Fitting a nanobody to a LysR substrate binding domain

How does a binder grip a surface where acidic and basic side chains lie among a few nonpolar ones? Burying a charge costs it its water, so each contact has to offer something in return. That is the problem at this site on the LysR substrate binding domain protein of Francisella tularensis subsp. holarctica. All structures and outcomes here are computed predictions, untested by experiment.

Target sequence: MDSDYDLVIRMGNLVDSNLIVSPLRTVATKYVASHDFIQKHGQVTNPRQLENLPLIYGSVKRWSLISNKDKYTLHIHNNGIHVTSGRVMKQAALAGLGITRLVDIYVESDIKNGNLVEVLSDYTETTPLSIISLPVKYQLKRINSLIKYLKQHFNELYLEML

Starting nanobody: QVQLVESGGGLVQAGGSLRLSCAASGFDISEYVMWWYRQAPGKEREWVAAINTDGSRAWYADSVKGRFTISRDNAKNTVYLQMNSLKPEDTAVYYCNVLISGSGKPSYEYWGQGTQVTVSA

Predicted starting complex, target first:
Amino acid sequence: MDSDYDLVIRMGNLVDSNLIVSPLRTVATKYVASHDFIQKHGQVTNPRQLENLPLIYGSVKRWSLISNKDKYTLHIHNNGIHVTSGRVMKQAALAGLGITRLVDIYVESDIKNGNLVEVLSDYTETTPLSIISLPVKYQLKRINSLIKYLKQHFNELYLEML
Amino acid sequence: QVQLVESGGGLVQAGGSLRLSCAASGFDISEYVMWWYRQAPGKEREWVAAINTDGSRAWYADSVKGRFTISRDNAKNTVYLQMNSLKPEDTAVYYCNVLISGSGKPSYEYWGQGTQVTVSA
């Protein structure tokens, strides 16, 4: 944990027993592209198609695609656009530049509005989000109150935190 | 239980028109993008059209653009596909489709049984 922060929000399971884990919610990682992309490149129904399609990726270059009946690991080499933020990944996908992998918080409204299309929906992964703190910081009244507030209001605040 | 039931298919001569309907139950279509697909004999199922939640935007495959119109009536929980200037290559089973998802949950895809459209030369 960075000593400059009292709280950290982290995705995934934790193995460090020296930290206090305060659960927030579950998120789903989704694969999305624009309608224009799908029209140009065809339907995307098999994760192996990703090897030959334009991709938009961030820090995660290894995409694990697991369904009830299938498991595939994609290692992104040279078939995509590397960007540094989820917001840029989303804007590039909206512009039809490729398929991207994003947590649903980023893309849910665009999927509902029809501006983005979810593909490979059978391979969606769900992951916990948690607030992480040191035990000494957790005992502080102000820090504990902030954790409670975040747990109660996360859905209202999610765009500003991401 | 989510169900999609297509109707309005039939036999029509080239140049003719048909209107397909997709009646939905078990969910509110006003919250989801709705889709039409088709599958010709011996071919892969292909996308035809999609329409956003309020009907303000629609998307079409190049092969049907200008001839087909997708629409929705959210009050009746029903989606339509108006097919004009039909060609023999439009002969297929037409399917209604929806992807239903929740925040932080997997998405589930639902299909109707399909309705046959046959366009004679």

Residues are numbered sequentially along each chain, without an antibody numbering scheme. Every substitution is in the binder and is made on the running best, initially the starting nanobody.

1. True or false: p.Glu31Gly/p.Arg57Lys would cost the binder some predicted binding. True, much is lost. In the running best, binder Glu31 in CDR1 grazes target Lys112, and binder Arg57 in CDR2 hydrogen-bonds to target Asn115. Glycine removes a negative charge and lysine offers fewer hydrogen-bond donors. The design has no reliable pose, and either substitution could be responsible.

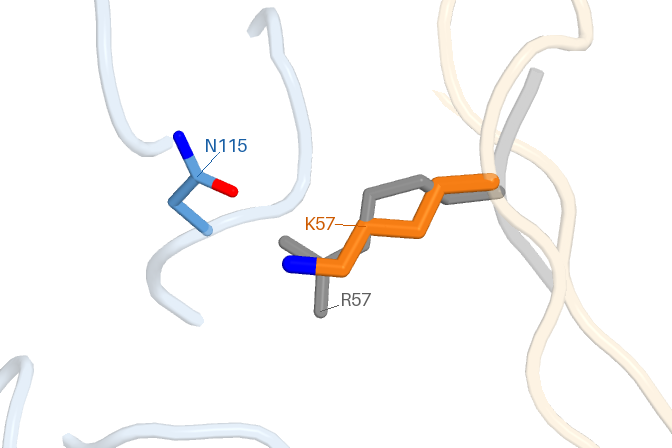
The p.Arg57Lys substitution, with the old side chain in gray, the new in orange and target Asn115 in blue. Dashes in these pictures mark polar contacts in a single prediction; only those that persist from model to model count as bonds in the text.

2. Does p.Glu31Asp improve, impair or maintain binding? It is predicted to impair it. Aspartate keeps the charge but is one carbon shorter, and the binder's placement becomes uncertain. Reach toward target Lys112 may matter, although the original contact is faint.

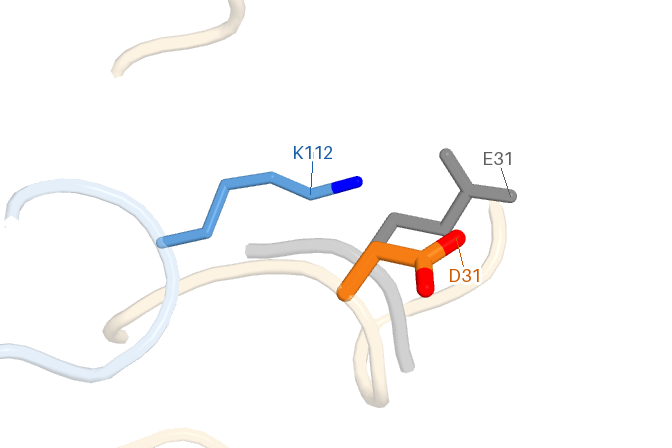
The p.Glu31Asp substitution beside target Lys112.

3. Weaker or stronger: the binder with p.Gly104Asp? Far weaker, as predicted by the model. Binder Gly104 in CDR3 hydrogen-bonds through its backbone to target Asp104, and with aspartate no dependable pose emerges. A side chain may restrict the loop's shape, and this one also brings like charges together.

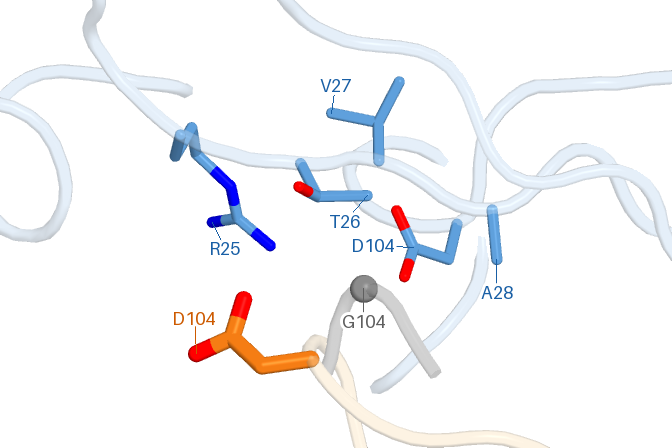
The p.Gly104Asp design laid onto the earlier pose, near target Arg25, Thr26 and Asp104.

4. True or false: p.Asn52Phe/p.Gly102Leu/p.Ser103Asn would reduce binding. True, the predicted loss is large. Binder Ser103 hydrogen-bonds to target Arg25 beforehand, while binder Asn52 and Gly102 only skim the surface. All three side chains grow, so crowding is plausible, but the new complex is too uncertain to show where.

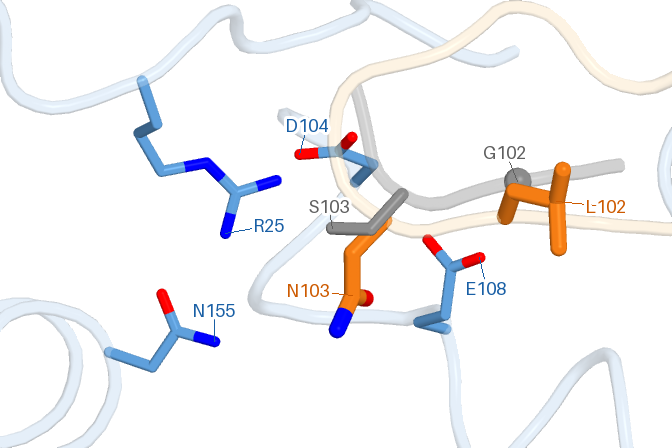
The p.Gly102Leu/p.Ser103Asn substitutions near target Arg25, Asp104 and Glu108.

5. Would you estimate that p.Asn52Ile/p.Ser107Gln improves, impairs or maintains binding? It impairs predicted binding severely, leaving no credible pose. Binder Asn52 lightly meets target Asn113 in the running best, and binder Ser107 hydrogen-bonds to target Glu118. Glutamine may be too long for that bond, though its effect is not isolated.

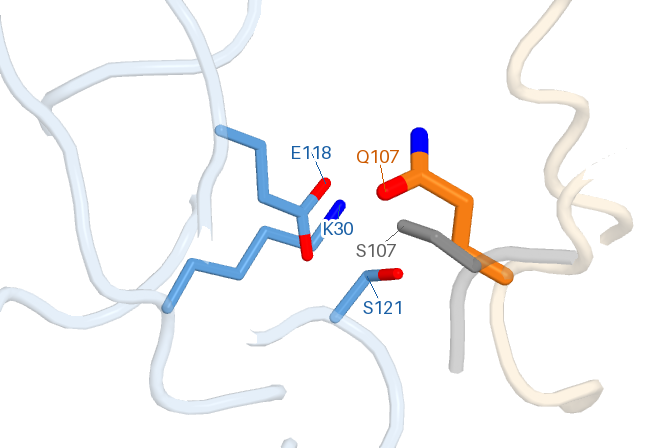
The p.Ser107Gln substitution laid onto the earlier pose, near target Lys30, Glu118 and Ser121.

6. Weaker or stronger: the binder with p.Thr53Ser? Stronger in the prediction, and this becomes the running best. Binder Thr53 in CDR2 brushes target Lys112, while serine brushes both Lys112 and Asn113. Dropping a methyl group may let the loop settle, but such light contacts explain little.

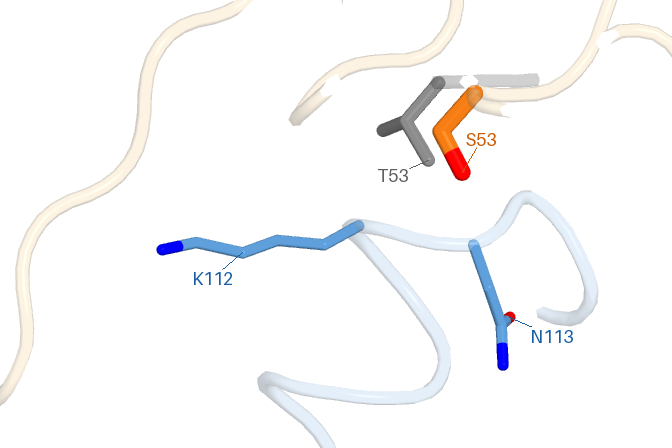
The p.Thr53Ser substitution beside target Lys112 and Asn113.

7. True or false: p.Val33Ile would cost some binding. True, predicted binding falls sharply. Binder Val33 in CDR1 sits at the edge of target Ile111, Lys112 and Gly114. With one more carbon, the binder cannot be placed reliably. The contacts do not reveal why so small a change matters in this background.

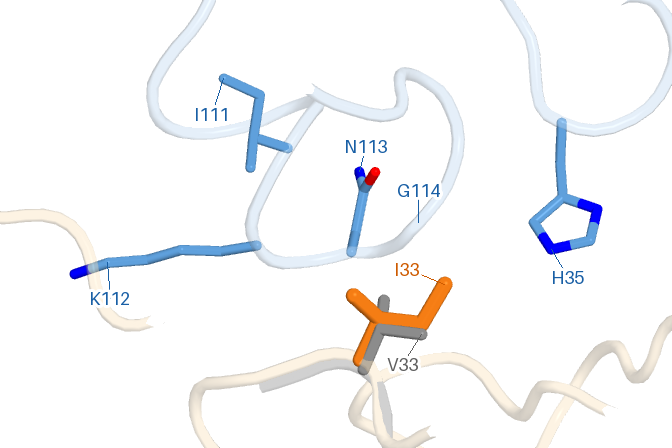
The p.Val33Ile substitution near target Ile111, Lys112 and Gly114.

8. Does p.Leu99Arg improve, impair or maintain binding? It is expected roughly to maintain it, so the running best stands. Binder Leu99 in CDR3 rests against target Glu118 and Ser121. Arginine instead hydrogen-bonds to the backbone of Glu118, and binder Pro106 gains contact with target Thr124. The exchange appears to be about even.

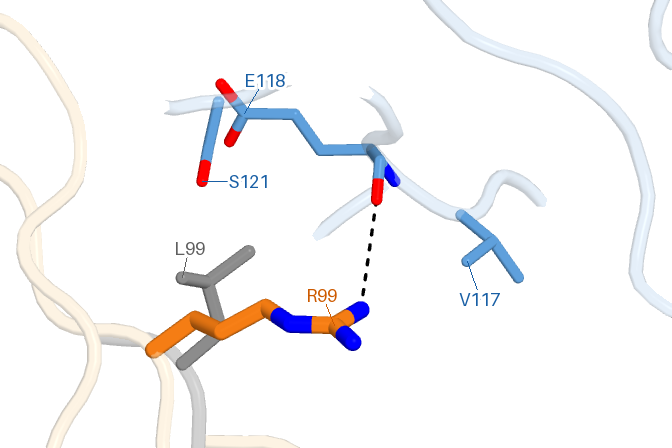
The p.Leu99Arg substitution near target Val117, Glu118 and Ser121.

9. Weaker or stronger: the binder with p.Gly102Ser/p.Ser103Leu? Stronger as modelled, and both substitutions carry forward. Binder position 103 gives up hydrogen bonds to target Arg25 and Glu108 to lie against target Asp104 and Glu108, a reminder that charged residues have carbon stems a leucine can cover. Binder Ser102 makes only light contact. Elsewhere, binder Asp62 and Ser101 gain hydrogen bonds to target Gln39 and Glu108 respectively. Neither substitution can take sole credit.

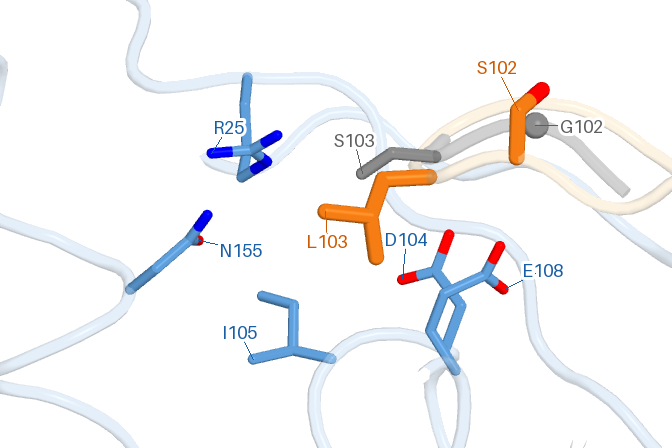
The p.Gly102Ser/p.Ser103Leu substitutions near target Arg25, Asp104, Ile105 and Glu108.

10. True or false: p.Leu103His/p.Gly104Arg/p.Ser107Arg would weaken binding. True, and by a wide predicted margin. These substitutions replace the packed leucine, the backbone-bonded glycine and a serine that hydrogen-bonds to target Lys30 and Glu118. No trustworthy pose remains, suggesting that positive charge near target acids cannot make up for a disturbed fit.

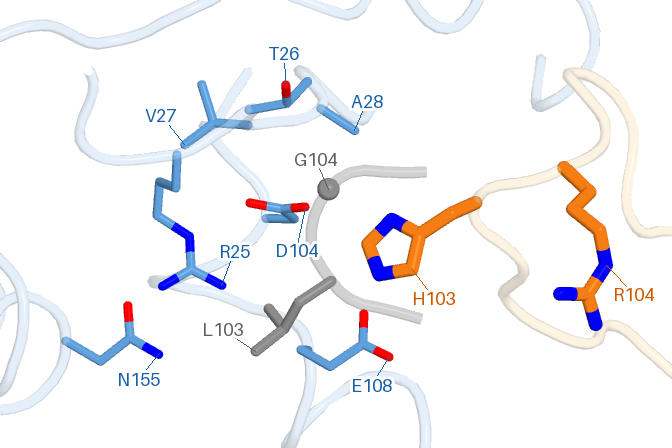
The p.Leu103His/p.Gly104Arg substitutions laid onto the earlier pose, near target Arg25, Asp104 and Glu108.

11. Is p.Asn52Ile/p.Arg57Gly/p.Leu99Phe likely to improve, impair or maintain binding? It greatly impairs computed binding. Binder Asn52 and Arg57 only graze target Asn113 and Asn115 beforehand, while binder Leu99 fits against target Glu118 and Ser121. A rigid ring may suit that polar patch poorly, or glycine may loosen CDR2. The unresolved pose leaves both possibilities open.

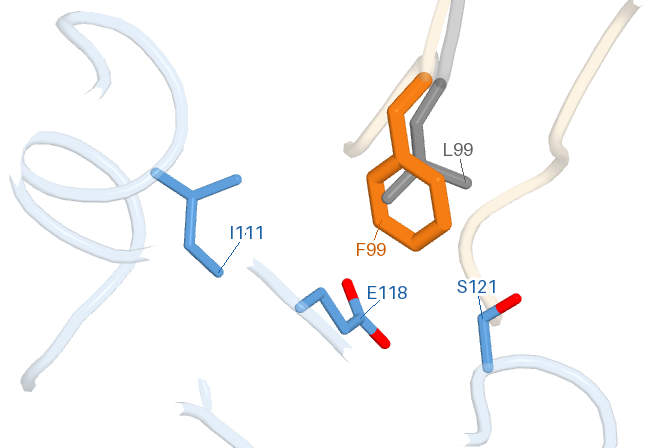
The p.Leu99Phe substitution near target Ile111, Glu118 and Ser121.

12. Weaker or stronger: the binder with p.Trp35Ser/p.Gly104Asn/p.Pro106His? Weaker, the model predicts. Binder Trp35 covers target His35 and Val117, whereas serine makes no lasting contact. Binder Asn104 keeps the backbone bond and adds a hydrogen bond to target Arg25. Binder His106 bonds to the backbone of target Thr124 but loses proline's contact with Thr126. The new bonds apparently fail to offset lost packing or altered loop shape.

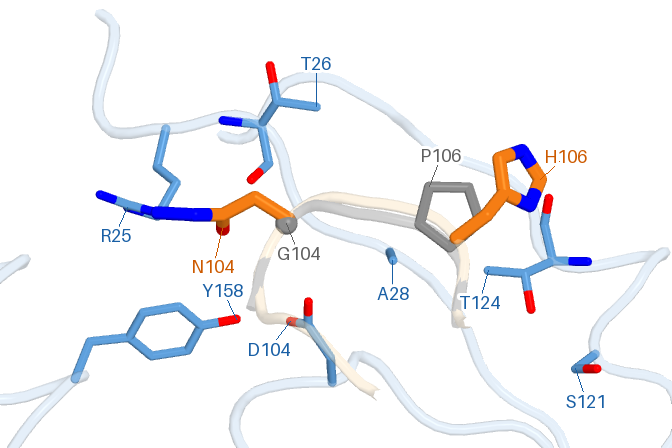
The p.Gly104Asn/p.Pro106His substitutions near target Arg25, Thr26, Asp104 and Thr124.

13. True or false: p.Leu99Phe/p.Lys105Ile would sacrifice binding. True, the computed loss is large and the pose uncertain. Phenylalanine again replaces the leucine against target Glu118 and Ser121, while isoleucine removes a positive charge that lightly contacts target Ala28, Lys30, Asp104 and Thr126. The ring is a recurring suspect, but it is not tested alone.

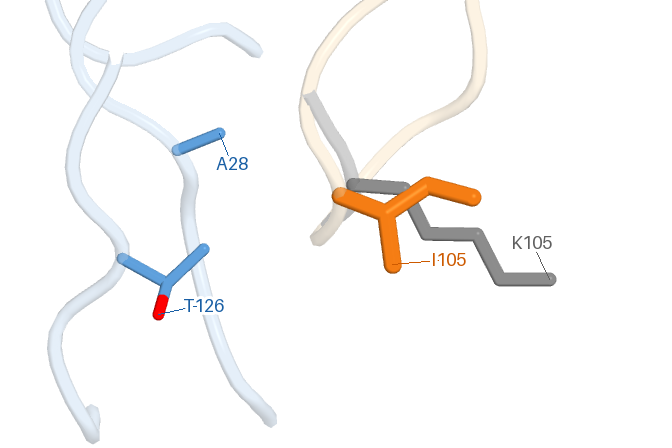
The p.Lys105Ile substitution near target Ala28 and Thr126.

14. Does p.Glu31Trp/p.Gly104Tyr improve, impair or maintain binding? It is predicted to impair it heavily. Large rings replace the acid near target Lys112 and the glycine bonded to target Asp104, and no convincing complex results. Both positions are already sensitive to single substitutions, so either could contribute.

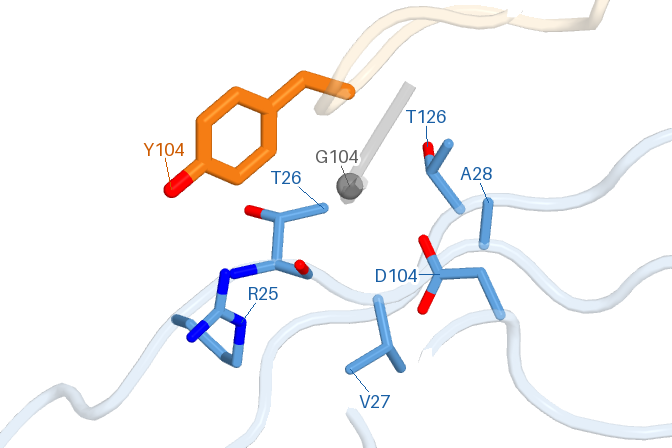
The p.Gly104Tyr substitution laid onto the earlier pose, near target Arg25, Thr26 and Asp104.

15. Weaker or stronger: the binder with p.Gly104Ala? Much weaker in the prediction. Yet alanine keeps the backbone bond to target Asp104 and adds packing against target Thr26, while binder Ser102 gains a backbone bond to target Lys30. These contacts do not explain the loss. Perhaps the loop needs backbone angles that glycine adopts most easily.

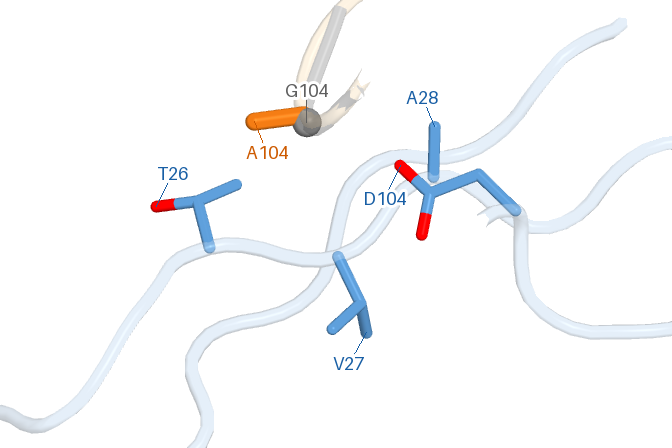
The p.Gly104Ala substitution near target Thr26, Val27, Ala28 and Asp104.

16. True or false: p.Trp35Tyr/p.Ser101Tyr would cost some binding. True, modelled binding drops. Binder Tyr35 scarcely reaches target His35 and Val117, which tryptophan covers, although binder Trp47 and Ala50 now meet that histidine. Binder Tyr101 trades serine's bond to target Glu108 for packing against target Ile111 and Lys112 and a bond to the latter's backbone. The smaller ring at position 35 may cost more than these additions return.

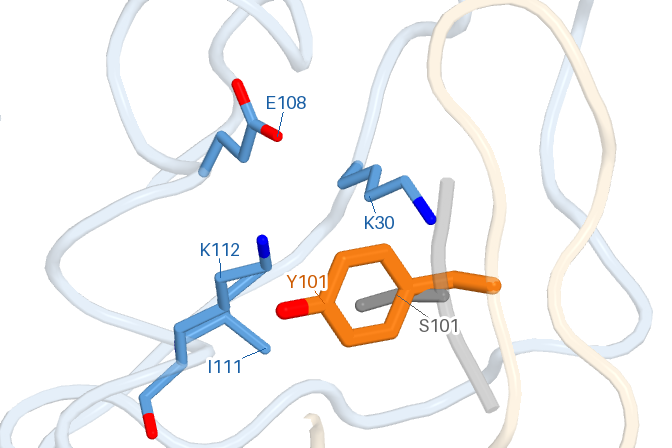
The p.Ser101Tyr substitution near target Glu108, Ile111 and Lys112.

17. Would you estimate that p.Val33Ile/p.Leu99Arg/p.Ser101Ile improves, impairs or maintains binding? It improves predicted binding and becomes the running best. Where valine only grazes, binder Ile33 presses against target Gly114 and forms a backbone-to-backbone bond with target Lys112. Binder Arg99 lies along target Glu118 and hydrogen-bonds to Ser121. Binder Ile101 gives up the bond to target Glu108 to cover Ile111 and Lys112. That lysine also gains a salt bridge with binder Glu31 and packing from binder Tyr32, though some contacts elsewhere are lost. Since p.Val33Ile alone is harmful and p.Leu99Arg neutral in an earlier background, their effects may depend on their neighbours.

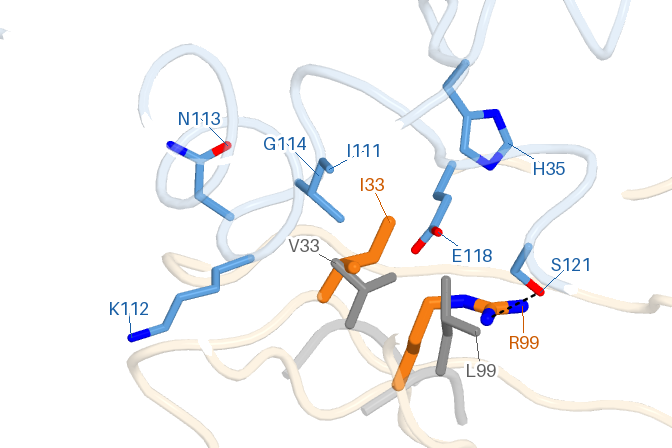
The p.Val33Ile/p.Leu99Arg substitutions near target Lys112, Gly114, Glu118 and Ser121.

18. Weaker or stronger: the binder with p.Ile33Val/p.Arg99Tyr/p.Leu103Ser? Far weaker as computed, with no settled pose. Valine trims the side chain against target Gly114, tyrosine replaces the arginine bonded to target Ser121, and serine removes the leucine spanning target Arg25, Asp104, Ile105 and Glu108. Their shares of the loss cannot be separated.

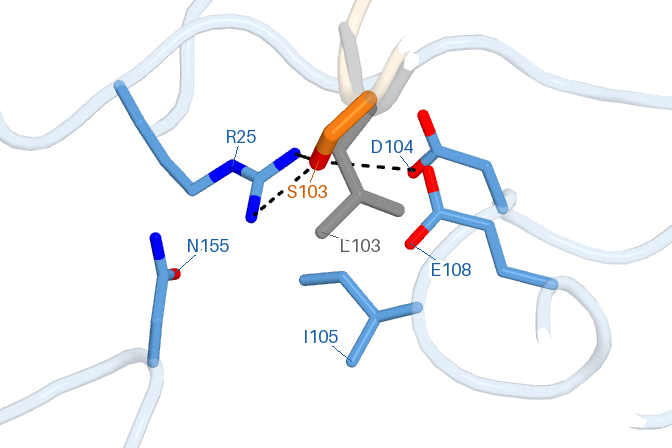
The p.Leu103Ser substitution near target Arg25, Asp104, Ile105 and Glu108.

The overall best is design 17, predicted to bind far better than the start. It carries p.Val33Ile/p.Thr53Ser/p.Leu99Arg/p.Ser101Ile/p.Gly102Ser/p.Ser103Leu.

Final sequence: QVQLVESGGGLVQAGGSLRLSCAASGFDISEYIMWWYRQAPGKEREWVAAINSDGSRAWYADSVKGRFTISRDNAKNTVYLQMNSLKPEDTAVYYCNVRIISLGKPSYEYWGQGTQVTVSA

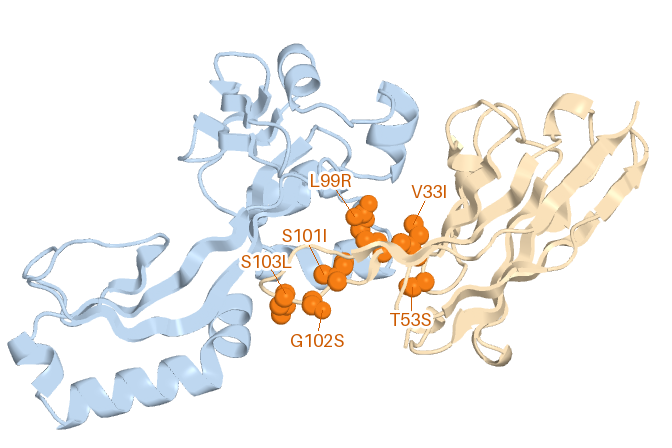
The final complex, with the target pale blue, the binder pale orange and side chains that differ from the start as orange spheres.

What, then, does this target want? The predictions favor nonpolar packing along its charged helix, supported by well-placed polar bonds. Binder Ile101 covers target Ile111 and Lys112, and binder Leu103, introduced with Ser102, covers the patch around target Ile105. Binder Glu31, Tyr32 and Ile33 gather around target Lys112, and a small Ser53 fits against target Asn113.

Around target His35, the favored design keeps large aromatics at binder Trp35, Trp47 and Trp59, with binder Arg57 forming a salt bridge to target Asp36. Near target Glu118, it keeps a short hydrogen-bond donor at binder position 107, and either leucine or arginine serves at 99.

Above all, the predictions favor glycine at binder position 104, since every design replacing it fares worse. They also disfavor shortening binder Glu31 or introducing Ile33 on its own. With less certainty, because these come only in combinations, they argue against shrinking binder Trp35, putting a ring at 99, enlarging Ser107 or making Asn52 hydrophobic.